Minibinder design review: the HTH-type transcriptional repressor YtrA

The target is YtrA from Bacilli.

Target sequence: MFIKIEPGLDLPIYSQLVNQLVDAVARKKLTGGDTLPSVRSLAADLGMNMHTVNKAYHELEKKGIIRIVPKSGAIINDLTQLEISEIQLERISLEIRPLLTEAIVLGMEPADIINLTSAIISDIKGG

Starting binder: MNLEEMTIEELYDFKDYLFDVLDELHAIMMDPGISEERKKRAKKRYNMTMDLVDDTFEVVYEKSQ

Backbone model:
């Protein structure tokens, strides 16, 4: 598992870790039943403090993507049989809305927004 | 505070609060303008708060079984 943290980015370090782990799952580099390292081991490997890794694992568990096993790390949930919950869908909708609003204000037509989204999905899924 | 009496959602909210506390304590520990005595107290609180985070993870795990 290869993680790149950029301290100068305007995004909190734990959010960068969350995003990269979600990306790894989406790209199938991590699949259901796979284990993530202990908080201590991952923090040491990345040169991060332990509470930052804890915070990232906490966020992933709240999203329903992992299950934390205390002192052992975490396990990727089996996502193949799960339907997105109403709570998960609502969260994603709320996060997307301000981006779409900005895109419209900046002059993107609906077709342009759809094409952009399709290109991102194609990149994630490998075409 | 009895963690076992809290719902999973309350435990998640409590963990969010604890991580805010950890961020603040860490900032104190890293500030070169803070006395060594105050940094030592912040580190002690940081470690105690980390133990509490571990406790909340265990309770969430037990409730999820």

Nothing here rests on measurement: every structure and every outcome is a computed prediction.

Trial 1. The starting binder is the first reference, the design to beat until a variant outranks it. Phe19Gln replaces a first-helix ring lying against target Asn54, Lys55 and His58, and Tyr61Ile replaces a second-helix ring against target Val69 and Pro70. Predicted affinity falls. The variant cannot be placed reliably; lost aromatic packing is a plausible cause, at either site.

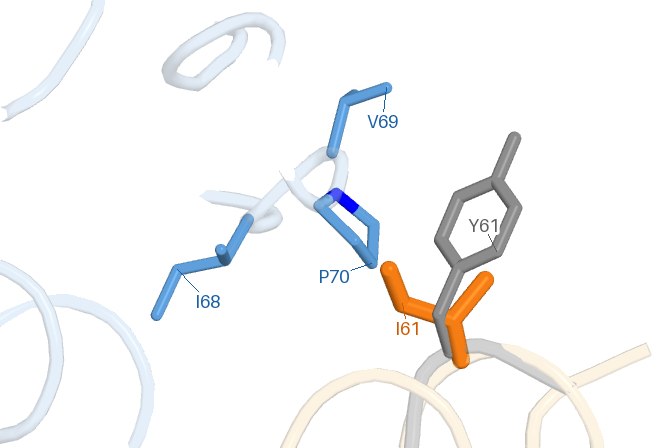
Tyr61Ile overlaid on the reference pose near target Ile68, Val69 and Pro70, with the old side chain gray, the new one orange and target residues blue. Dashes in these pictures mark polar contacts in a single prediction; some don't hold up in repeat predictions, and the text doesn't count them.

Trial 2. Phe19Trp enlarges the ring against target Asn54, Lys55 and His58, Asp20Ser removes an acid grazing target Lys55, and Tyr46Arg replaces a second-helix ring that packs against and hydrogen-bonds to target His51. Predicted binding is much weaker. No dependable pose emerges. Tryptophan may crowd the target helix, or arginine may suit the histidine poorly.

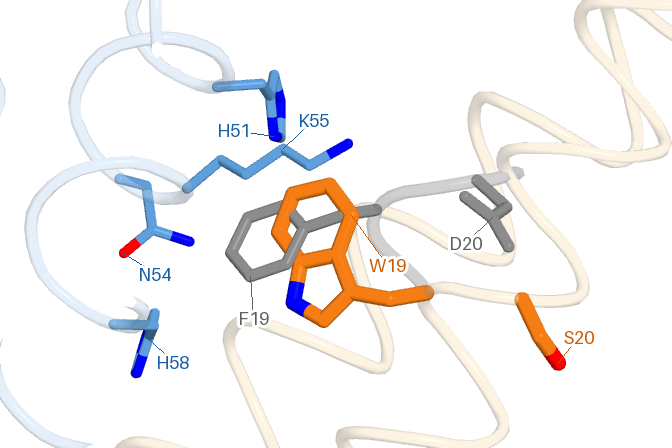
Phe19Trp and Asp20Ser with target His51, Asn54, Lys55 and His58.

Trial 3. Phe19Tyr adds a hydroxyl to the same central ring, Asp20Asn neutralizes the acid near target Lys55, and Met50Arg replaces a binder side chain touching the target's Met50 and His51. The variant ranks far lower. Its placement is uncertain, but the cost could come from burying polar or charged groups where nonpolar ones sat.

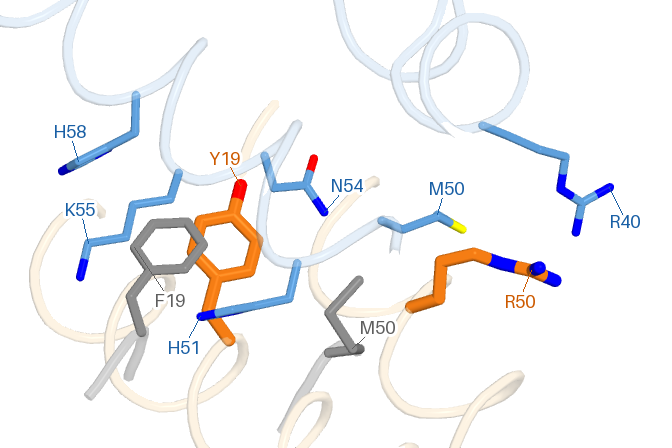
Phe19Tyr and Met50Arg with target Arg40, Met50, His51, Asn54, Lys55 and His58.

Trial 4. Leu22Tyr alone changes a first-helix leucine resting on target His51. The mutation is predicted to destabilize the complex. The new contacts are unresolved, though a long, rigid ring may not fit the space leucine fills.

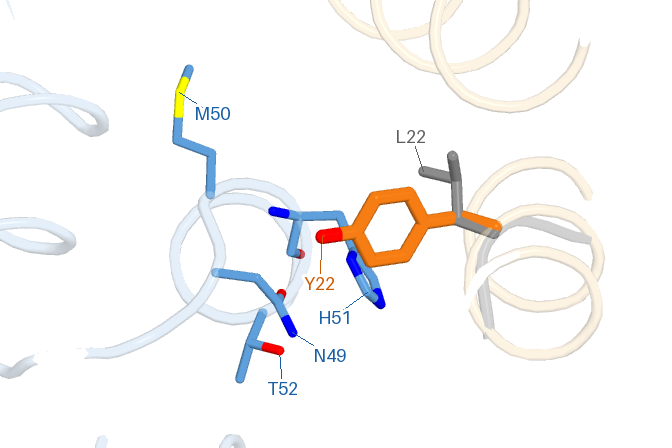
Leu22Tyr overlaid on the reference pose, with target Asn49, Met50, His51 and Thr52.

Trial 5. Lys15Met removes an amine that hydrogen-bonds to target His58 and pairs with target Glu61. Met50Gln changes the contact with target Met50 and His51, and Tyr61Leu the contact with target Val69 and Pro70. Predicted affinity falls sharply. With no trustworthy pose, the loss of polar bonds cannot be separated from poorer packing.

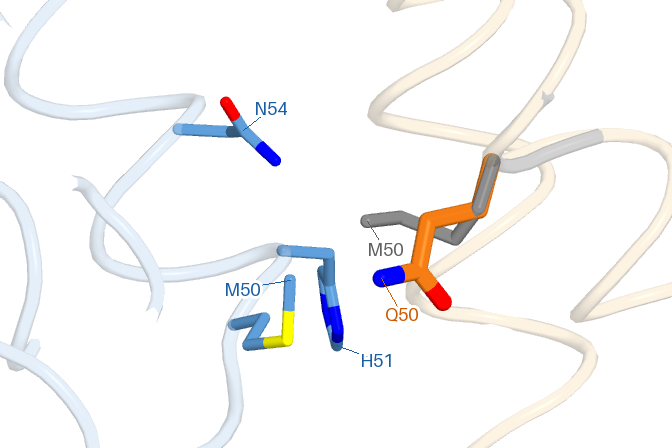
Met50Gln overlaid on the reference pose, with target Met50, His51 and Asn54.

Trial 6. Ser64Lys changes a residue near the end of the second helix that has no lasting contact with the target. Predicted affinity rises, and the variant becomes the reference. Lys64 forms a salt bridge with target Glu61. The long, positive side chain probably helps by reaching an acid that serine cannot, extending the interface at its edge.

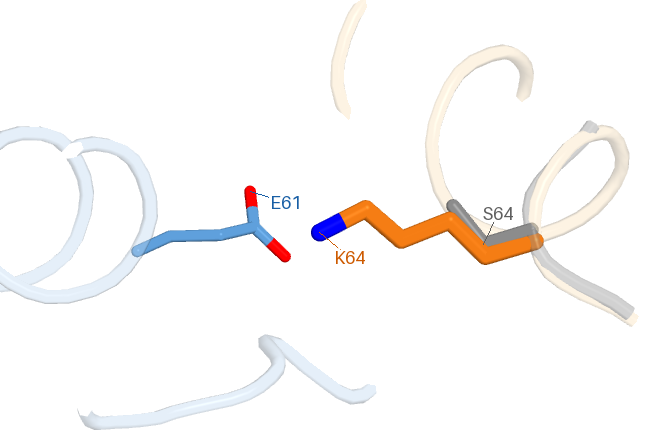
Ser64Lys with target Glu61.

Trial 7. Asp23Glu lengthens a first-helix acid that hydrogen-bonds to target His51 and pairs with target Lys55, while Tyr61Phe takes the hydroxyl off the ring on target Val69 and Pro70. The pair ranks far lower. No reliable pose is available to explain why two such conservative mutations cost so much.

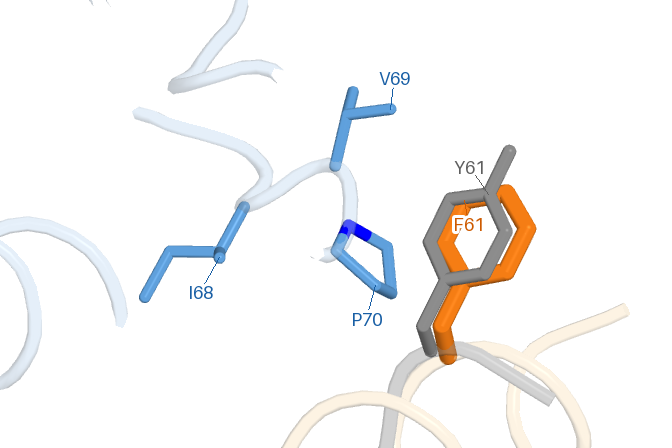
Tyr61Phe with target Ile68, Val69 and Pro70.

Trial 8. Asp23Glu again alters the acid contacting target His51 and Lys55, now alongside Leu11Met at a position away from the interface. Predicted binding is stronger, and both mutations are carried forward. Glu23 keeps the His51 hydrogen bond but loses the salt bridge, Met11 makes no steady contact, and binder Lys15 loses its hydrogen bond to target His58. These contacts do not explain the gain, and neither mutation can be credited alone.

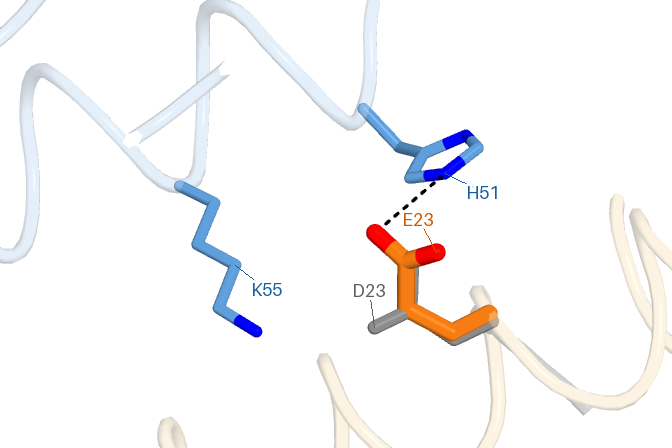
Asp23Glu with target His51 and Lys55.

Trial 9. Leu22Ile moves the branch point of the side chain against target His51. Predicted affinity is essentially unchanged, and the reference keeps leucine. Isoleucine touches the same histidine, suggesting that this site accepts aliphatic residues of similar size more readily than tyrosine.

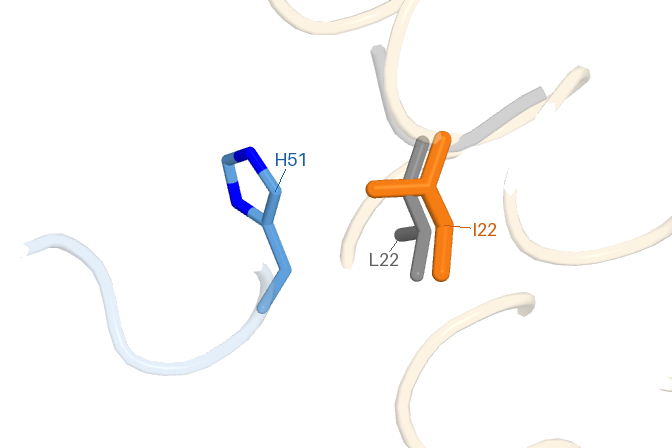
Leu22Ile with target His51.

Trial 10. On the second helix, Arg41Glu reverses a charge outside the interface, Phe57Thr shrinks a residue touching target Asn54 and Ile68, and Tyr61Phe trims the ring on target Val69 and Pro70. Predicted affinity is much higher, and all three enter the reference. Glu41 stays out of steady contact, Thr57 retains only Ile68, Phe61 keeps both partners, and binder Tyr12 gains packing against target Glu61. Less bulk at 57 might let the helices settle better, but no mutation is isolated. Tyr61Phe also features in the loss in trial 7, so the accompanying sequence appears to matter.

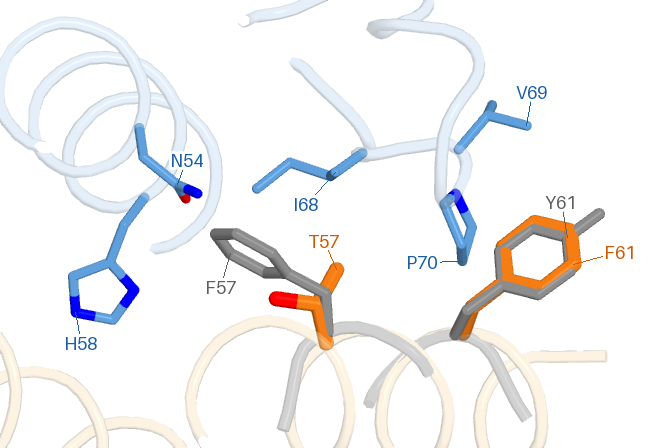
Tyr61Phe and Phe57Thr with target Asn54, His58, Ile68, Val69 and Pro70.

Trial 11. Phe19Glu puts an acid in place of the ring on target Asn54, Lys55 and His58. His26Leu replaces a first-helix residue that hydrogen-bonds to target Asn49 and lies against it and His51. Predicted binding is far weaker. Glu19 touches His51 and Lys55, while Leu26 only grazes Asn49. Binder Glu23 and Tyr46 give up their hydrogen bonds to His51, engaging target Lys55 and Asn49 instead. Disruption around His51 and loss of the ring probably both contribute.

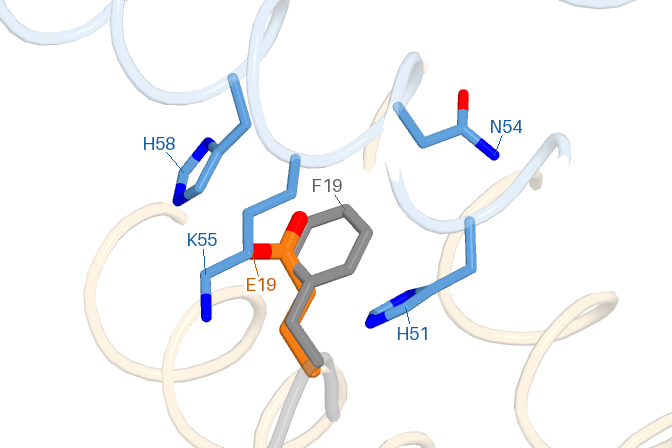
Phe19Glu with target His51, Asn54, Lys55 and His58.

Trial 12. Tyr12Arg replaces a first-helix ring spanning target His58, Glu61 and Lys62. Asp16Ser removes an acid that bonds to target His58 and pairs with Lys62, close to the like-charged Glu59. Phe61Trp enlarges the ring on target Val69 and Pro70. Together they are predicted to destabilize the complex greatly. Arg12 pairs with Glu61, Ser16 hydrogen-bonds to His58 and Lys62, and Trp61 adds target Ile68. However, the salt bridges from binder positions 16 and 64 disappear, as does the bond from Glu23 to target His51. Arg12 may simply displace Lys64 from its partner.

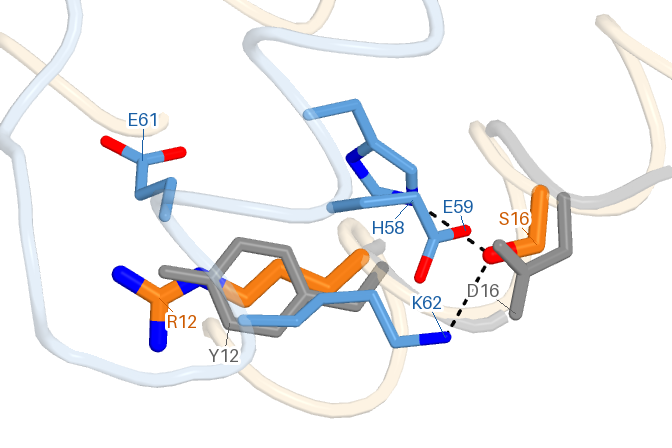
Tyr12Arg and Asp16Ser with target His58, Glu59, Glu61 and Lys62.

Trial 13. Asp54Gly removes a second-helix side chain that only brushes target Asn54. The variant ranks about level with the reference and is not kept. Glycine makes no lasting contact, so the aspartate probably contributes little.

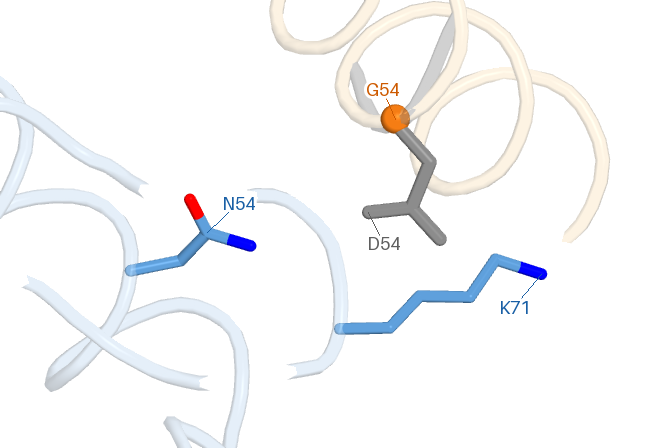
Asp54Gly with target Asn54 and Lys71.

Trial 14. Tyr46Ala strips away the ring and hydroxyl that engage target His51. Predicted affinity is far lower. The binder has no well-defined placement, consistent with tyrosine anchoring this end of the interface through packing and a hydrogen bond that alanine cannot supply.

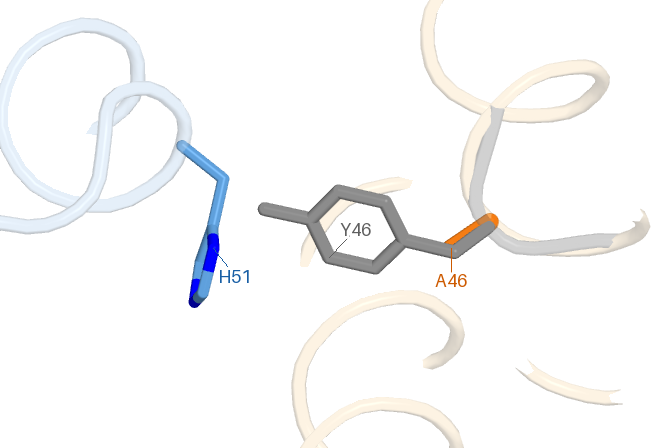
Tyr46Ala overlaid on the reference pose, with target His51.

Trial 15. Phe19Glu, now alone, replaces the ring against target Asn54, Lys55 and His58. Predicted affinity falls steeply. Glu19 still touches Lys55 and His58, but loses Asn54 and sits near target Glu59. Charge repulsion and lost nonpolar surface likely outweigh new packing of binder Met50 on target Met50 and binder Phe61 on target Arg67.

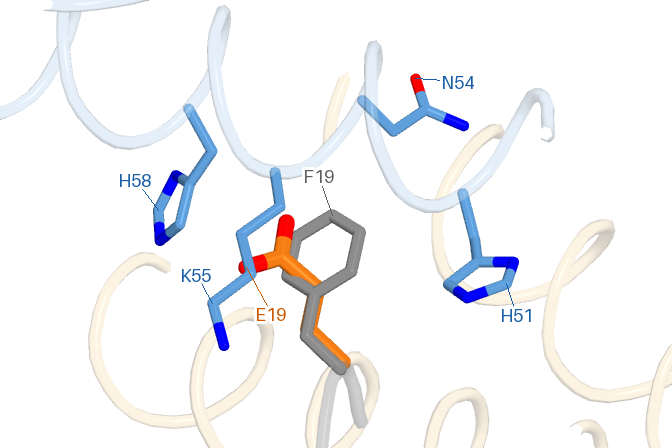
Phe19Glu with target His51, Asn54, Lys55 and His58.

Trial 16. Lys15Tyr substitutes a ring for the flexible first-helix side chain lying along target His58. The variant ranks much lower. Tyr15 still touches His58, and binder Thr57 gains a hydrogen bond to it, but binder Asp16 loses its own, and Tyr12 no longer packs against target His58 or Glu61. The added ring seems to crowd its neighbors out.

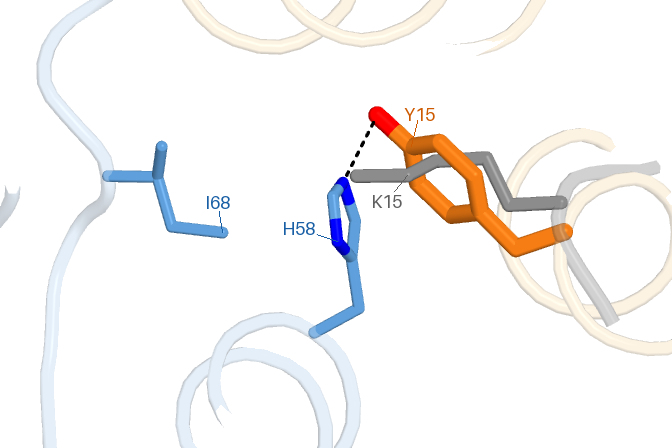
Lys15Tyr with target His58 and Ile68.

Trial 17. Tyr46Trp enlarges the residue hydrogen-bonded to target His51, and Phe61Asn puts a small amide where a ring meets target Val69 and Pro70. Predicted binding is much weaker. The pose is uncertain; tryptophan may fail to reproduce the tyrosine's bond, and asparagine is probably a poor match for a nonpolar patch.

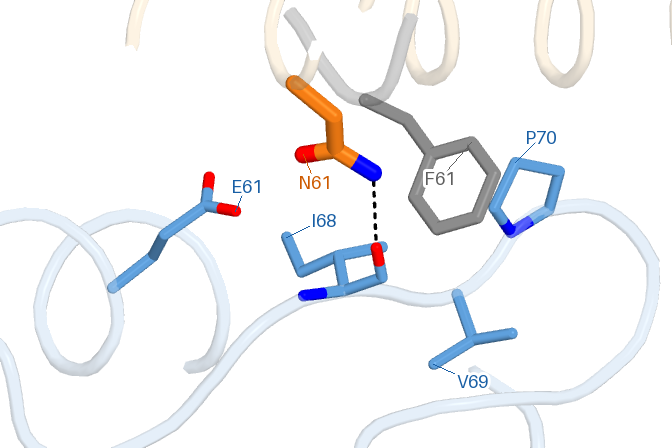
Phe61Asn with target Glu61, Ile68, Val69 and Pro70.

The best design is the reference from trial 10, carrying Leu11Met, Asp23Glu, Arg41Glu, Phe57Thr, Tyr61Phe and Ser64Lys. It ranks far higher than the start, and its interface is predicted with confidence.

Final binder: MNLEEMTIEEMYDFKDYLFDVLEELHAIMMDPGISEERKKEAKKRYNMTMDLVDDTTEVVFEKKQ

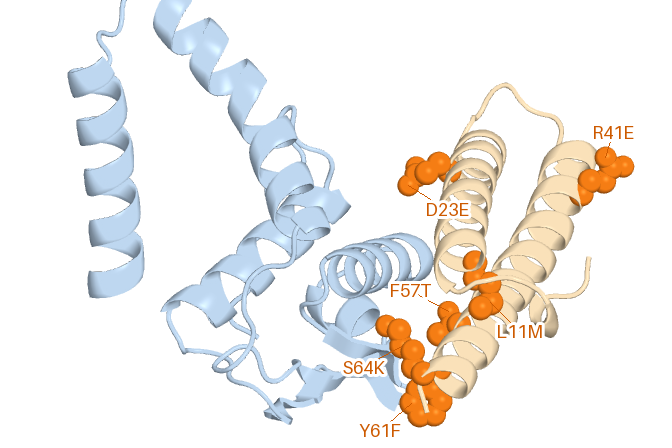
The final complex, with the target pale blue, the binder pale orange and side chains that differ from the start as orange spheres.

The predictions favor a binder that surrounds target His51 and His58, with Phe19 lying between them. At His51, they favor tyrosine at binder position 46, a medium aliphatic residue at 22, and hydrogen-bonding residues at 23 and 26, supported by binder Met50. At His58, they favor binder Tyr12, a flexible Lys15, and Asp16, which also pairs with target Lys62. The evidence for positions 12, 16, 23, 26 and 50 comes only from combined mutations.

Toward the binder's end, the predictions favor lysine at 64 to reach target Glu61 and, less certainly, a phenylalanine-sized ring at 61 over target Val69 and Pro70, with threonine sufficient at 57 beside target Ile68. They disfavor an acid at 19, tyrosine at 15 or 22, and truncation of Tyr46. Every variant that replaces Phe19 or Tyr46 ranks lower, even with another aromatic residue, although those aromatic swaps all come with other mutations.